# A nanobody against an ImmA/IrrE family metallo-endopeptidase

The target is an ImmA/IrrE family metallo-endopeptidase from Oerskovia, possibly a single domain of it.

Target sequence: MYDLIEHAESLGLGVQFDDLGARHAHIRDDDVVVINDARSYLLQRAALAHECGHRAHRHVHAVGARETRQEWQADEYAANLLFGPGEYARAEGMYGPDIALLARELGVPARLVLAWRRAWSANLSRALLN

Starting nanobody, numbered sequentially rather than by an antibody scheme: QVQLVQSGGGLVQAGGSLRLSCAASVRLSGLFNMGWYRQAPGKQRELVADIRILGYTYYADSGKGRFTISRDNAKNTVYLQMNRLKPEDTAVYYCHARTPYGSGTEAWGQGTQVTVSS

A model of the two together, with the target as the first chain:
């Protein structure tokens, strides 16, 4: 957790923890991200990494297709913070492509494994065809 | 677009050492990771070592214990120190980085030949 807090601070975010009921996180007007500490450690890390993604991309409130793209970008950012290509390749070599097993091995929510696969597959294909 | 410029490499006798360098055109804090892949003739490109923005390192089994990845943020440069080199380490080594912008945008260095003679 301390590693992510330092990263968030480097992006200009403050970090606080509180019980948020059903919400995973929210950002205050003073650039403080509040993380729901009623969630597991895994989910708290994922939520903070995701909010770092919104800040790094300078996302503003959006709806529809723009919101969907922003959420994809934030999840991609979060995946790349929380694991790398080496960790992913080792996990896939051990357990195959099963998303649930990979998410457990990598210690992240399944949606971040999916975000990684989407981005990695497209980028690897582009690099090999060049 | 991120550019990666490699230096180092060359011919070395088995048991020797080499240091590869890769300079990025952007600050390293603007990259998720940097590292090296290698490709021997007739083989698939494989990950050798990687360093992530949060400072975590990964080493493939083929170089674990012999290779060390490090970074110098002031120079926007990542290094691969390769010790106790073996003929099996002979390959073209490619610097690689992922960026936070765009859908998993990657950058590749130009490649450098490493040849380890017995």
């Amino acid at each position: 957790m301390y590693d992510l807090i330092e990263h968030a601070e480097s992006l200009g975010l403050g970090v606080q923890f509180d019980d948020l009921g059903a919400r995973h996180a929210h950002i205050r007007d003073d650039d403080v991200v509040v993380i729901n500490d009623a969630r597991s450690y895994l989910l708290q890390r994922a939520a903070l990494a995701h909010e770092c993604g919104h800040r790094a991309h300078r996302h503003v409130h959006a709806v529809g297709a723009r919101e969907t793209r922003q959420e994809w970008q934030a999840d991609e950012y979060a995946a790349n913070l929380l694991f790398g290509p080496g960790e992913y390749a080792r996990a896939e070599g051990m357990y195959g492509p099963d998303i649930a097993l990979l998410a457990r091995e990598l210690g992240v929510p399944a949606r971040l494994v999916l975000a990684w696969r989407r981005a990695w597959s497209a980028n690897l294909s582009r690099a090999l065809l060049n | 677009q991120v550019q990666l410029v490699q230096s180092g490499g060359g011919l070395v006798q088995a048991g020797g050492s080499l240091r590869l360098s890769c300079a990025a055109s952007v600050r390293l804090s603007g990259l998720f990771n940097m590292g090296w892949y290698r490709q021997a003739p007739g083989k698939q490109r494989e990950l050798v070592a990687d360093i992530r923005i949060l400072g975590y390192t990964y080493y493939a089994d083929s170089g674990k214990g012999r290779f060390t990845i490090s970074r110098d943020n002031a120079k926007n440069t990542v290094y691969l120190q390769m010790n106790r080199l073996k003929p099996e380490d002979t390959a073209v080594y490619y610097c690689h980085a992922r960026t936070p912008y765009g859908s998993g945008t990657e950058a590749w260095g130009q490649g450098t030949q490493v040849t380890v003679s017995s």

All structures and binding changes described here are computed predictions, not laboratory measurements.

## CDR2 and the target around Glu87

Trial 1 makes the CDR2 edit Arg52Val, and predicted affinity is lower. The binder's arginine hydrogen-bonds to the backbone of target Leu81 and Leu82, lies against Phe83 and Glu87, and forms a salt bridge with Glu87. Valine only grazes Gly84, and binder Leu54 also loses contact with target His7. A short, uncharged side chain probably cannot replace arginine's reach and polar bonds, so the starting design remains the running best.

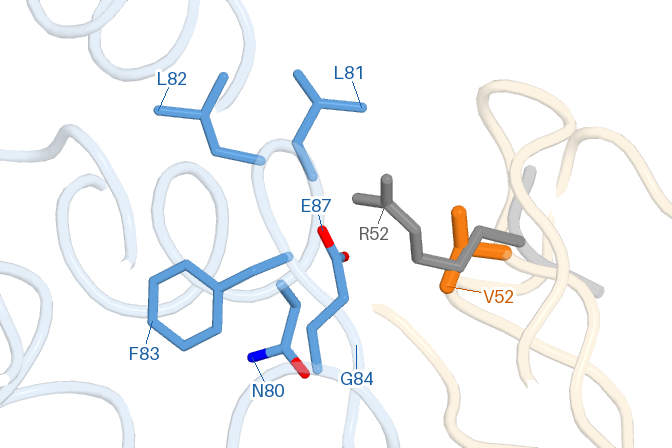
Arg52Val near target Leu81, Leu82, Phe83 and Glu87, with the old side chain in gray, the new one in orange and target residues in blue. Dashes in these pictures mark polar contacts in a single prediction; some don't hold up in repeat predictions, and the text doesn't count them.

In trial 2, Tyr58Phe, also in CDR2, brings a predicted gain. Tyrosine rests on target Gly86, whereas phenylalanine sits against Gly86, Glu87 and Arg90. Removing the hydroxyl may let the ring settle more fully onto this helix, where glycine leaves the backbone exposed and the charged residues offer nonpolar stems. The edit is carried forward.

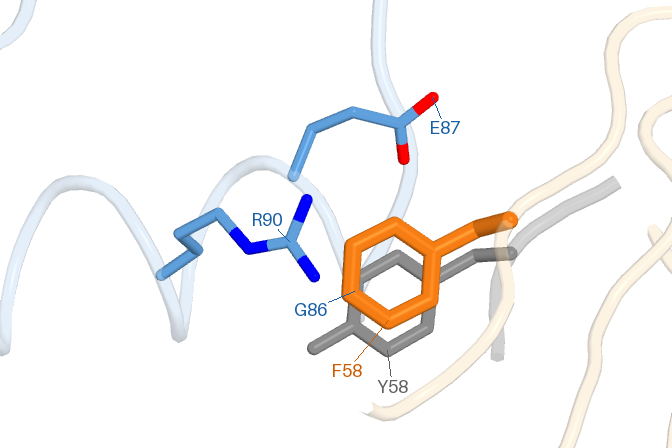
Tyr58Phe with target Gly86, Glu87 and Arg90.

## CDR3 and CDR1 along the target's helices

Trial 3 places Glu106Trp in CDR3, and predicted affinity is essentially unchanged. Glutamate only brushes target Trp120. Tryptophan reaches Ala127, but binder Arg52 stops packing against target Glu87. The two changes may offset each other, and the edit is not kept.

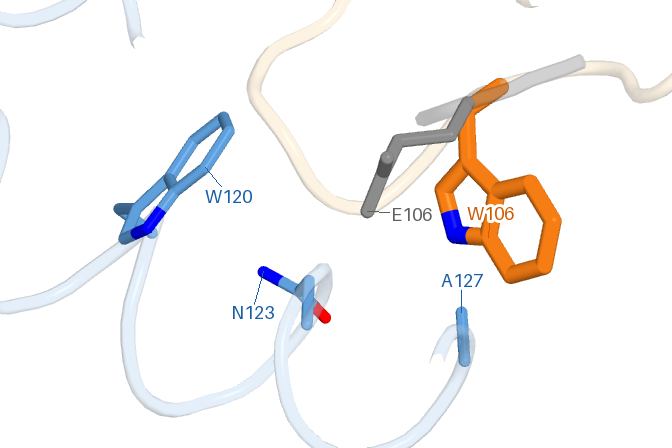
Glu106Trp with target Trp120, Asn123 and Ala127.

With Pro100Ala in CDR3, trial 4 outperforms the running best in silico. Proline lies against target Tyr77, which alanine scarcely reaches, so the contacts do not explain the gain. One possibility is that removing proline's backbone constraint lets the loop adopt a more suitable shape. Ala100 joins Phe58 in the running best.

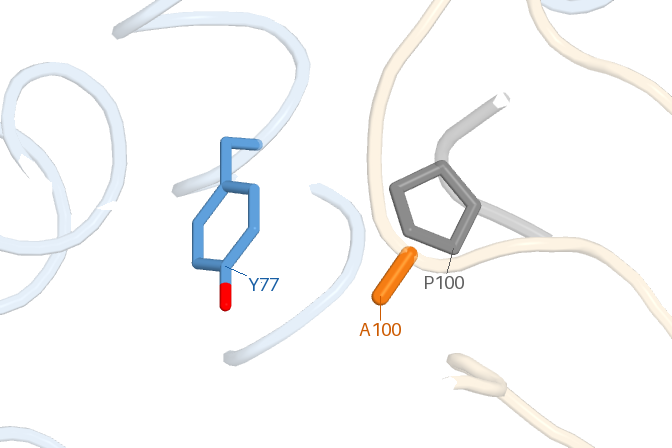
Pro100Ala beside target Tyr77.

Trial 5 repeats Glu106Trp, now alongside Ala100, and the modelled interface holds about level. Here glutamate has no consistent partner on the target, and tryptophan just skims Leu124. A large ring presumably adds little unless it is seated against a surface. Glu106 stays.

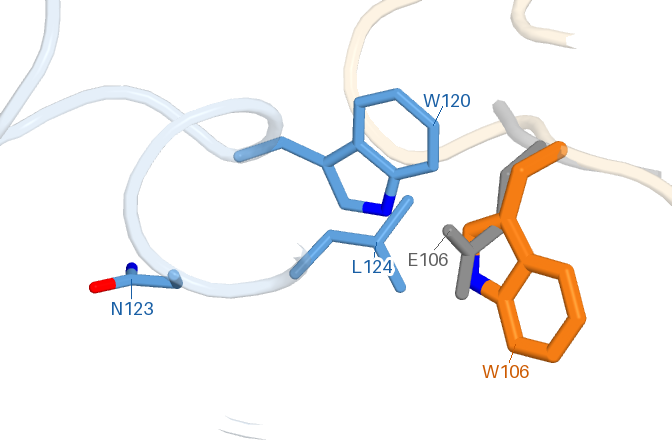
Glu106Trp with target Trp120, Asn123 and Leu124.

Asn33Tyr, in CDR1, gives neither a clear predicted gain nor a loss in trial 6. A glancing contact with target Pro85 becomes a firm one, as often happens when an aromatic ring meets proline, and binder Arg98 gains a salt bridge to target Glu76. These additions do not translate into a better result, and the edit is set aside.

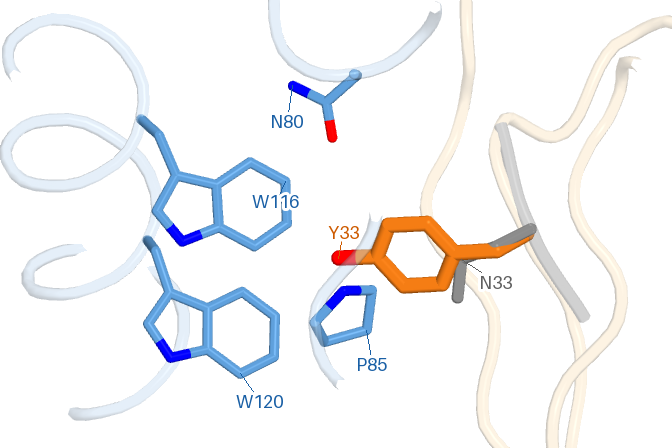
Asn33Tyr with target Asn80, Pro85, Trp116 and Trp120.

Trial 7 tries Glu106Leu in CDR3, and predicted affinity is much lower. The variant has no reliably predicted binding arrangement, so its contacts cannot be read. Glutamate had no stable target contact to lose, and tryptophan is tolerated here, so neither loss of charge nor added bulk easily explains the result. The running best is unchanged.

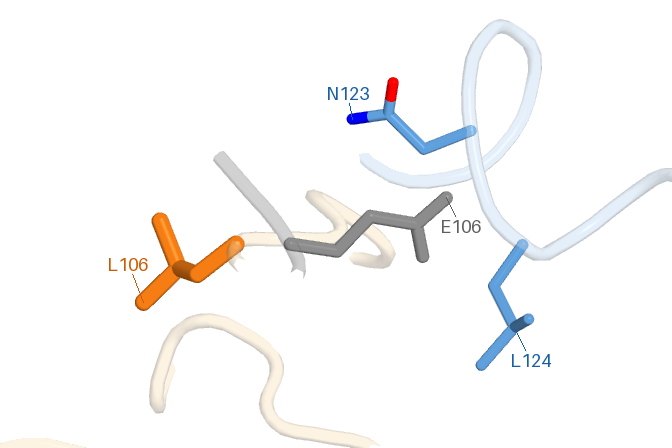
Glu106Leu near target Asn123 and Leu124, with the variant overlaid on the earlier design's pose.

## The target around Asn80 and Trp120

Trial 8 combines Arg52Asn + Phe58Tyr + Arg98Leu, spanning CDR2 and CDR3, and the modelled interface deteriorates sharply. Asn52 gives up arginine's backbone hydrogen bonds and salt bridge for faint contacts with target Asn80, Leu81 and Phe83. Tyr58 only grazes Arg90, and Leu98 replaces a hydrogen bond to Asn80 with a light touch.

Elsewhere, binder Tyr56 gains a hydrogen bond to target Arg45, while target Arg90 loses a hydrogen bond from the backbone of binder Tyr59 and a salt bridge with binder Asp61. Trials 1 and 2 make the edits at 52 and 58 plausible contributors, but the loss cannot be apportioned. None of the three is kept.

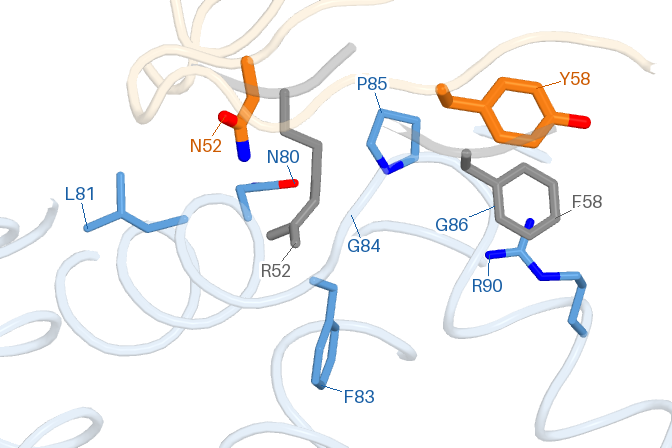
Arg52Asn and Phe58Tyr with target Asn80, Leu81, Phe83, Gly86 and Arg90.

In trial 9, Gly104Pro in CDR3 performs about as well in silico as the running best. Glycine is in marginal contact with target Asn123, while proline nestles against Ala119 and Trp120. The new nonpolar contact may be balanced by a stiffer backbone that lacks an amide hydrogen. Gly104 is retained.

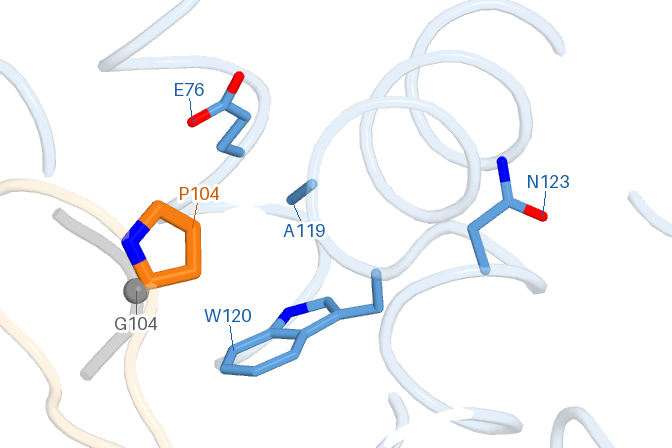
Gly104Pro with target Glu76, Ala119, Trp120 and Asn123.

Trial 10 combines Asn33Tyr + Arg98Leu + Glu106Trp across CDR1 and CDR3, and the modelled interface improves. Tyr33 again sits firmly on target Pro85, and Leu98 packs against Asn80 where arginine made a hydrogen bond. Trp106, replacing the unengaged glutamate, now spreads over the helical patch of Trp120, Asn123, Leu124 and Ala127, with a backbone hydrogen bond to Asn123. Binder Phe32 also reaches target Leu81, and the backbones of binder Gly102 and Gly104 gain hydrogen bonds to target His57 and Arg126, respectively.

Tyr33 and Trp106 each made little difference alone, and Leu98 is never tried alone, so the credit belongs to the combination. Perhaps the smaller residue at 98 lets CDR3 shift and seat the tryptophan. All three edits are carried forward.

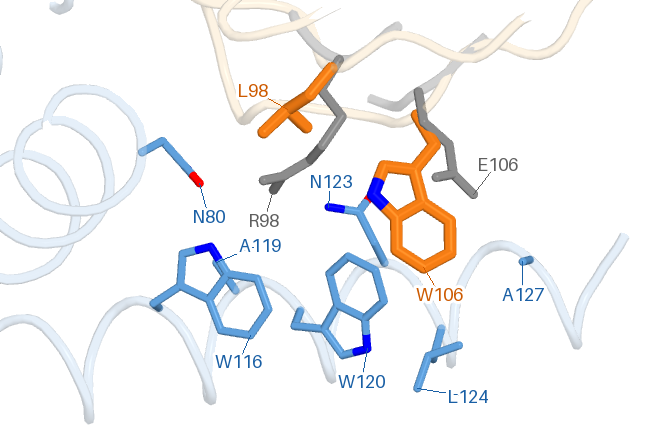
Glu106Trp and Arg98Leu with target Asn80, Trp120, Asn123, Leu124 and Ala127.

## The Leu81 patch and the neighboring helices

Phe32Glu, the CDR1 edit of trial 11, produces a large predicted loss. Phenylalanine covers target Tyr77, Asn80 and Leu81, whereas the glutamate variant cannot be placed on the target with confidence. The likely cause is the exchange of a broad ring for a charged group on a largely nonpolar patch, where shedding water is costly. Phe32 stays.

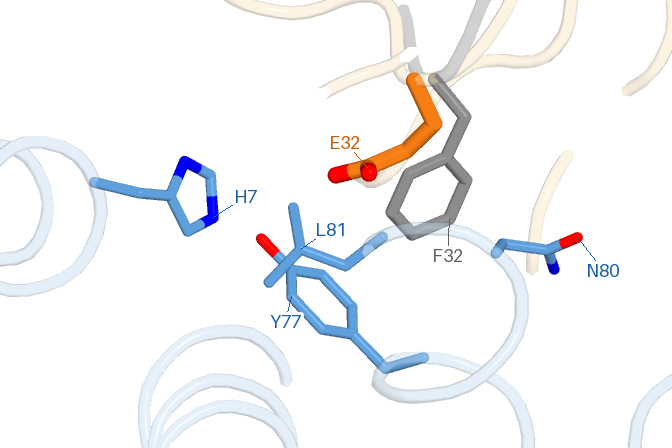
Phe32Glu near target His7, Tyr77, Asn80 and Leu81, with the variant overlaid on the earlier design's pose.

Trial 12 joins Leu54Ile + Gly104Ser + Trp106Pro, in CDR2 and CDR3, and underperforms in silico. Ile54 keeps leucine's contacts with target Asp3 and Leu81 but loses His7. Ser104 gives up glycine's backbone hydrogen bonds to Asn123 and Arg126, only brushing Asn80 and Asn123. Pro106 retains just the packing against Asn123 from tryptophan's wide footprint.

Binder Arg52 and Leu98 also stop packing against target Glu87 and Asn80, respectively. Every edited site loses something, so no single edit can be blamed, and all are dropped.

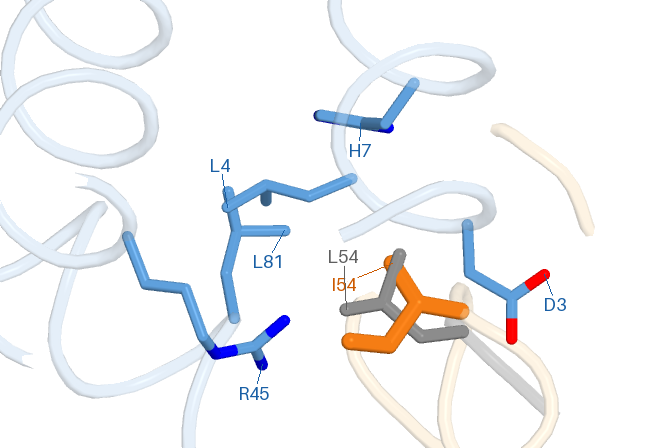
Leu54Ile with target Asp3, Leu4, His7, Arg45 and Leu81.

Predicted affinity is far lower with Phe58Lys, the CDR2 edit of trial 13. Lysine still lies along target Gly86 and Glu87, but brings its positive charge close to Arg90, against which phenylalanine had packed. Repulsion and loss of the ring probably both matter.

The effects extend beyond CDR2. Binder Tyr101 picks up target Leu11, Ala56 and Tyr77, while the contacts of binder Phe32 with Leu81, Leu98 with Asn80 and Gly102 with His57 disappear. Phe58 remains.

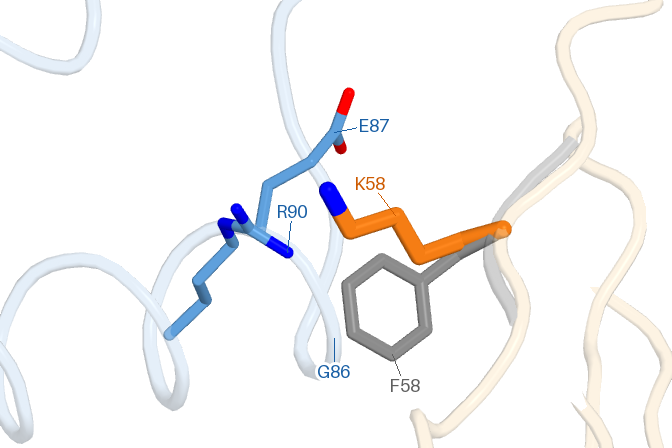
Phe58Lys with target Gly86, Glu87 and Arg90.

## CDR3 beside Arg126 and CDR2 beside Leu81

Trial 14 introduces Thr105Tyr in CDR3, with no appreciable change in predicted affinity. Both side chains make only fleeting contact with target Asn123 and Arg126. The position seems to sit at the rim of the interface, where a larger ring finds nothing more to cover. Thr105 is kept.

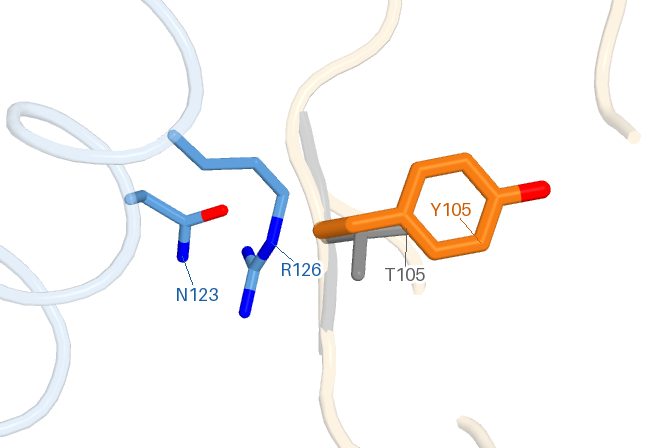
Thr105Tyr with target Asn123 and Arg126.

In trial 15, Arg52Ile in CDR2 underperforms the running best in silico by a wide margin. Isoleucine keeps the contact with target Phe83 but cannot make arginine's hydrogen bonds to the Leu81 and Leu82 backbone or its salt bridge with Glu87. Binder Asp50 gains a hydrogen bond to the backbone of target Gly86, while binder Leu98 loses target Asn80, and the backbone bonds from Gly102 to His57 and Gly104 to Asn123 vanish.

Together with the valine and asparagine variants, this suggests that the site needs both length and a charged, hydrogen-bonding tip. Arg52 stays.

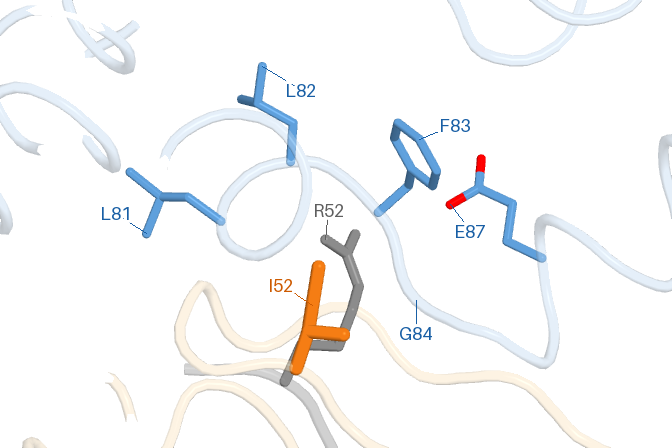
Arg52Ile with target Leu81, Leu82, Phe83, Gly84 and Glu87.

Ile53Ser, next door in CDR2, gives a predicted loss in trial 16. Isoleucine lightly touches target His7 and Leu81, and serine keeps only a faint contact with Leu81. Farther away, binder Trp106 loses its backbone hydrogen bond to target Asn123. So little direct contact changes that an indirect effect on loop shape is plausible. The edit is not adopted.

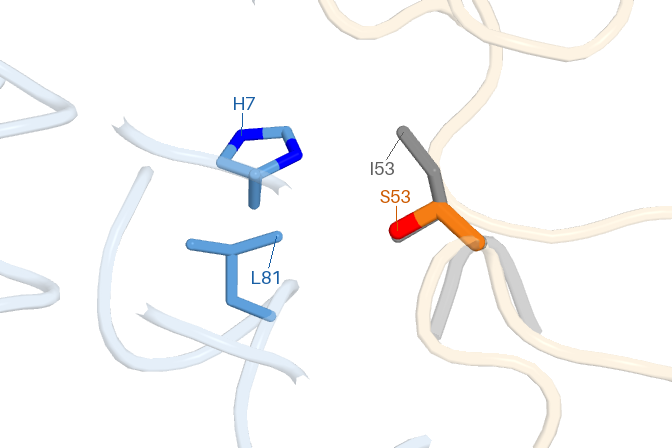
Ile53Ser with target His7 and Leu81.

Trial 17 tests Ile53Ala at the same position, and the modelled interface deteriorates. Alanine also just skims target Leu81 and misses His7. Binder Gly104 loses its backbone hydrogen bonds to target Asn123 and Arg126, and Trp106 loses its own to Asn123. Since a small nonpolar residue loses ground just as a small polar one does, isoleucine's bulk may help hold the binding loops in position. Ile53 is retained.

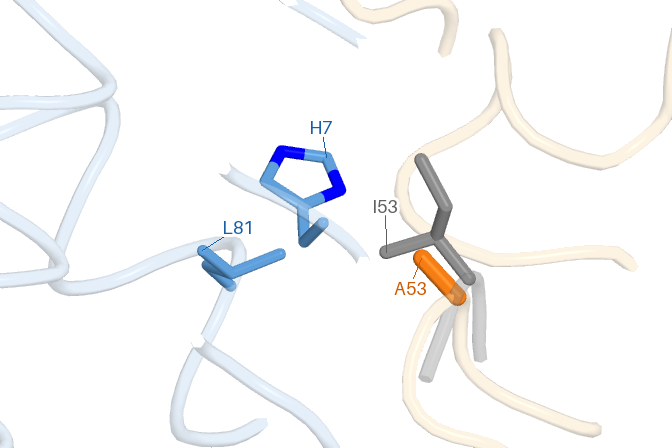
Ile53Ala with target His7 and Leu81.

## The whole interface

The overall best is the design from trial 10, carrying Asn33Tyr + Tyr58Phe + Arg98Leu + Pro100Ala + Glu106Trp. Its predicted affinity is much higher than that of the starting nanobody, and its interface is modelled with confidence.

Final sequence: QVQLVQSGGGLVQAGGSLRLSCAASVRLSGLFYMGWYRQAPGKQRELVADIRILGYTFYADSGKGRFTISRDNAKNTVYLQMNRLKPEDTAVYYCHALTAYGSGTWAWGQGTQVTVSS

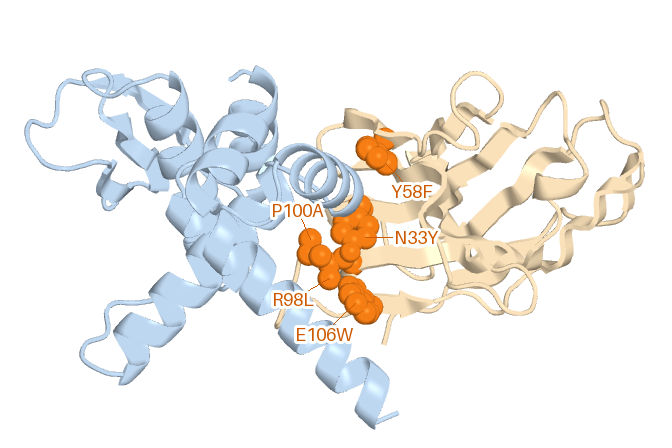
The final complex, with the target in pale blue, the binder in pale orange and side chains that differ from the start as orange spheres.

The predictions favor a polar anchor surrounded by aromatic rings. Binder Arg52 is that anchor, bonding to the backbone of target Leu81 and Leu82 and pairing with Glu87. Binder Phe32 covers target Tyr77, Asn80 and Leu81, while at 58 phenylalanine suits Gly86, Glu87 and Arg90 better than tyrosine does. Isoleucine is preferred to small residues at 53. Binder Leu54, against target Asp3, His7 and Leu81, and Tyr56, hydrogen-bonded to Asp3, complete this side, although neither is tested alone.

Tyr33 on target Pro85, Leu98 on Asn80 and Trp106 on the Trp120 to Ala127 stretch are favored as a set. In CDR3, alanine is preferred to proline at 100, and the backbones of Gly102, Gly104 and Trp106 bond to the target at His57, Asn123 and Arg126.

The predictions argue against shorter, uncharged residues at 52, a negative charge at 32, a positive charge at 58 beside target Arg90, small side chains at 53 and, in the one setting tried, leucine at 106. Adding a ring alone at 33, 105 or 106 brings no clear predicted benefit, so bulk is best judged together with the residues around it.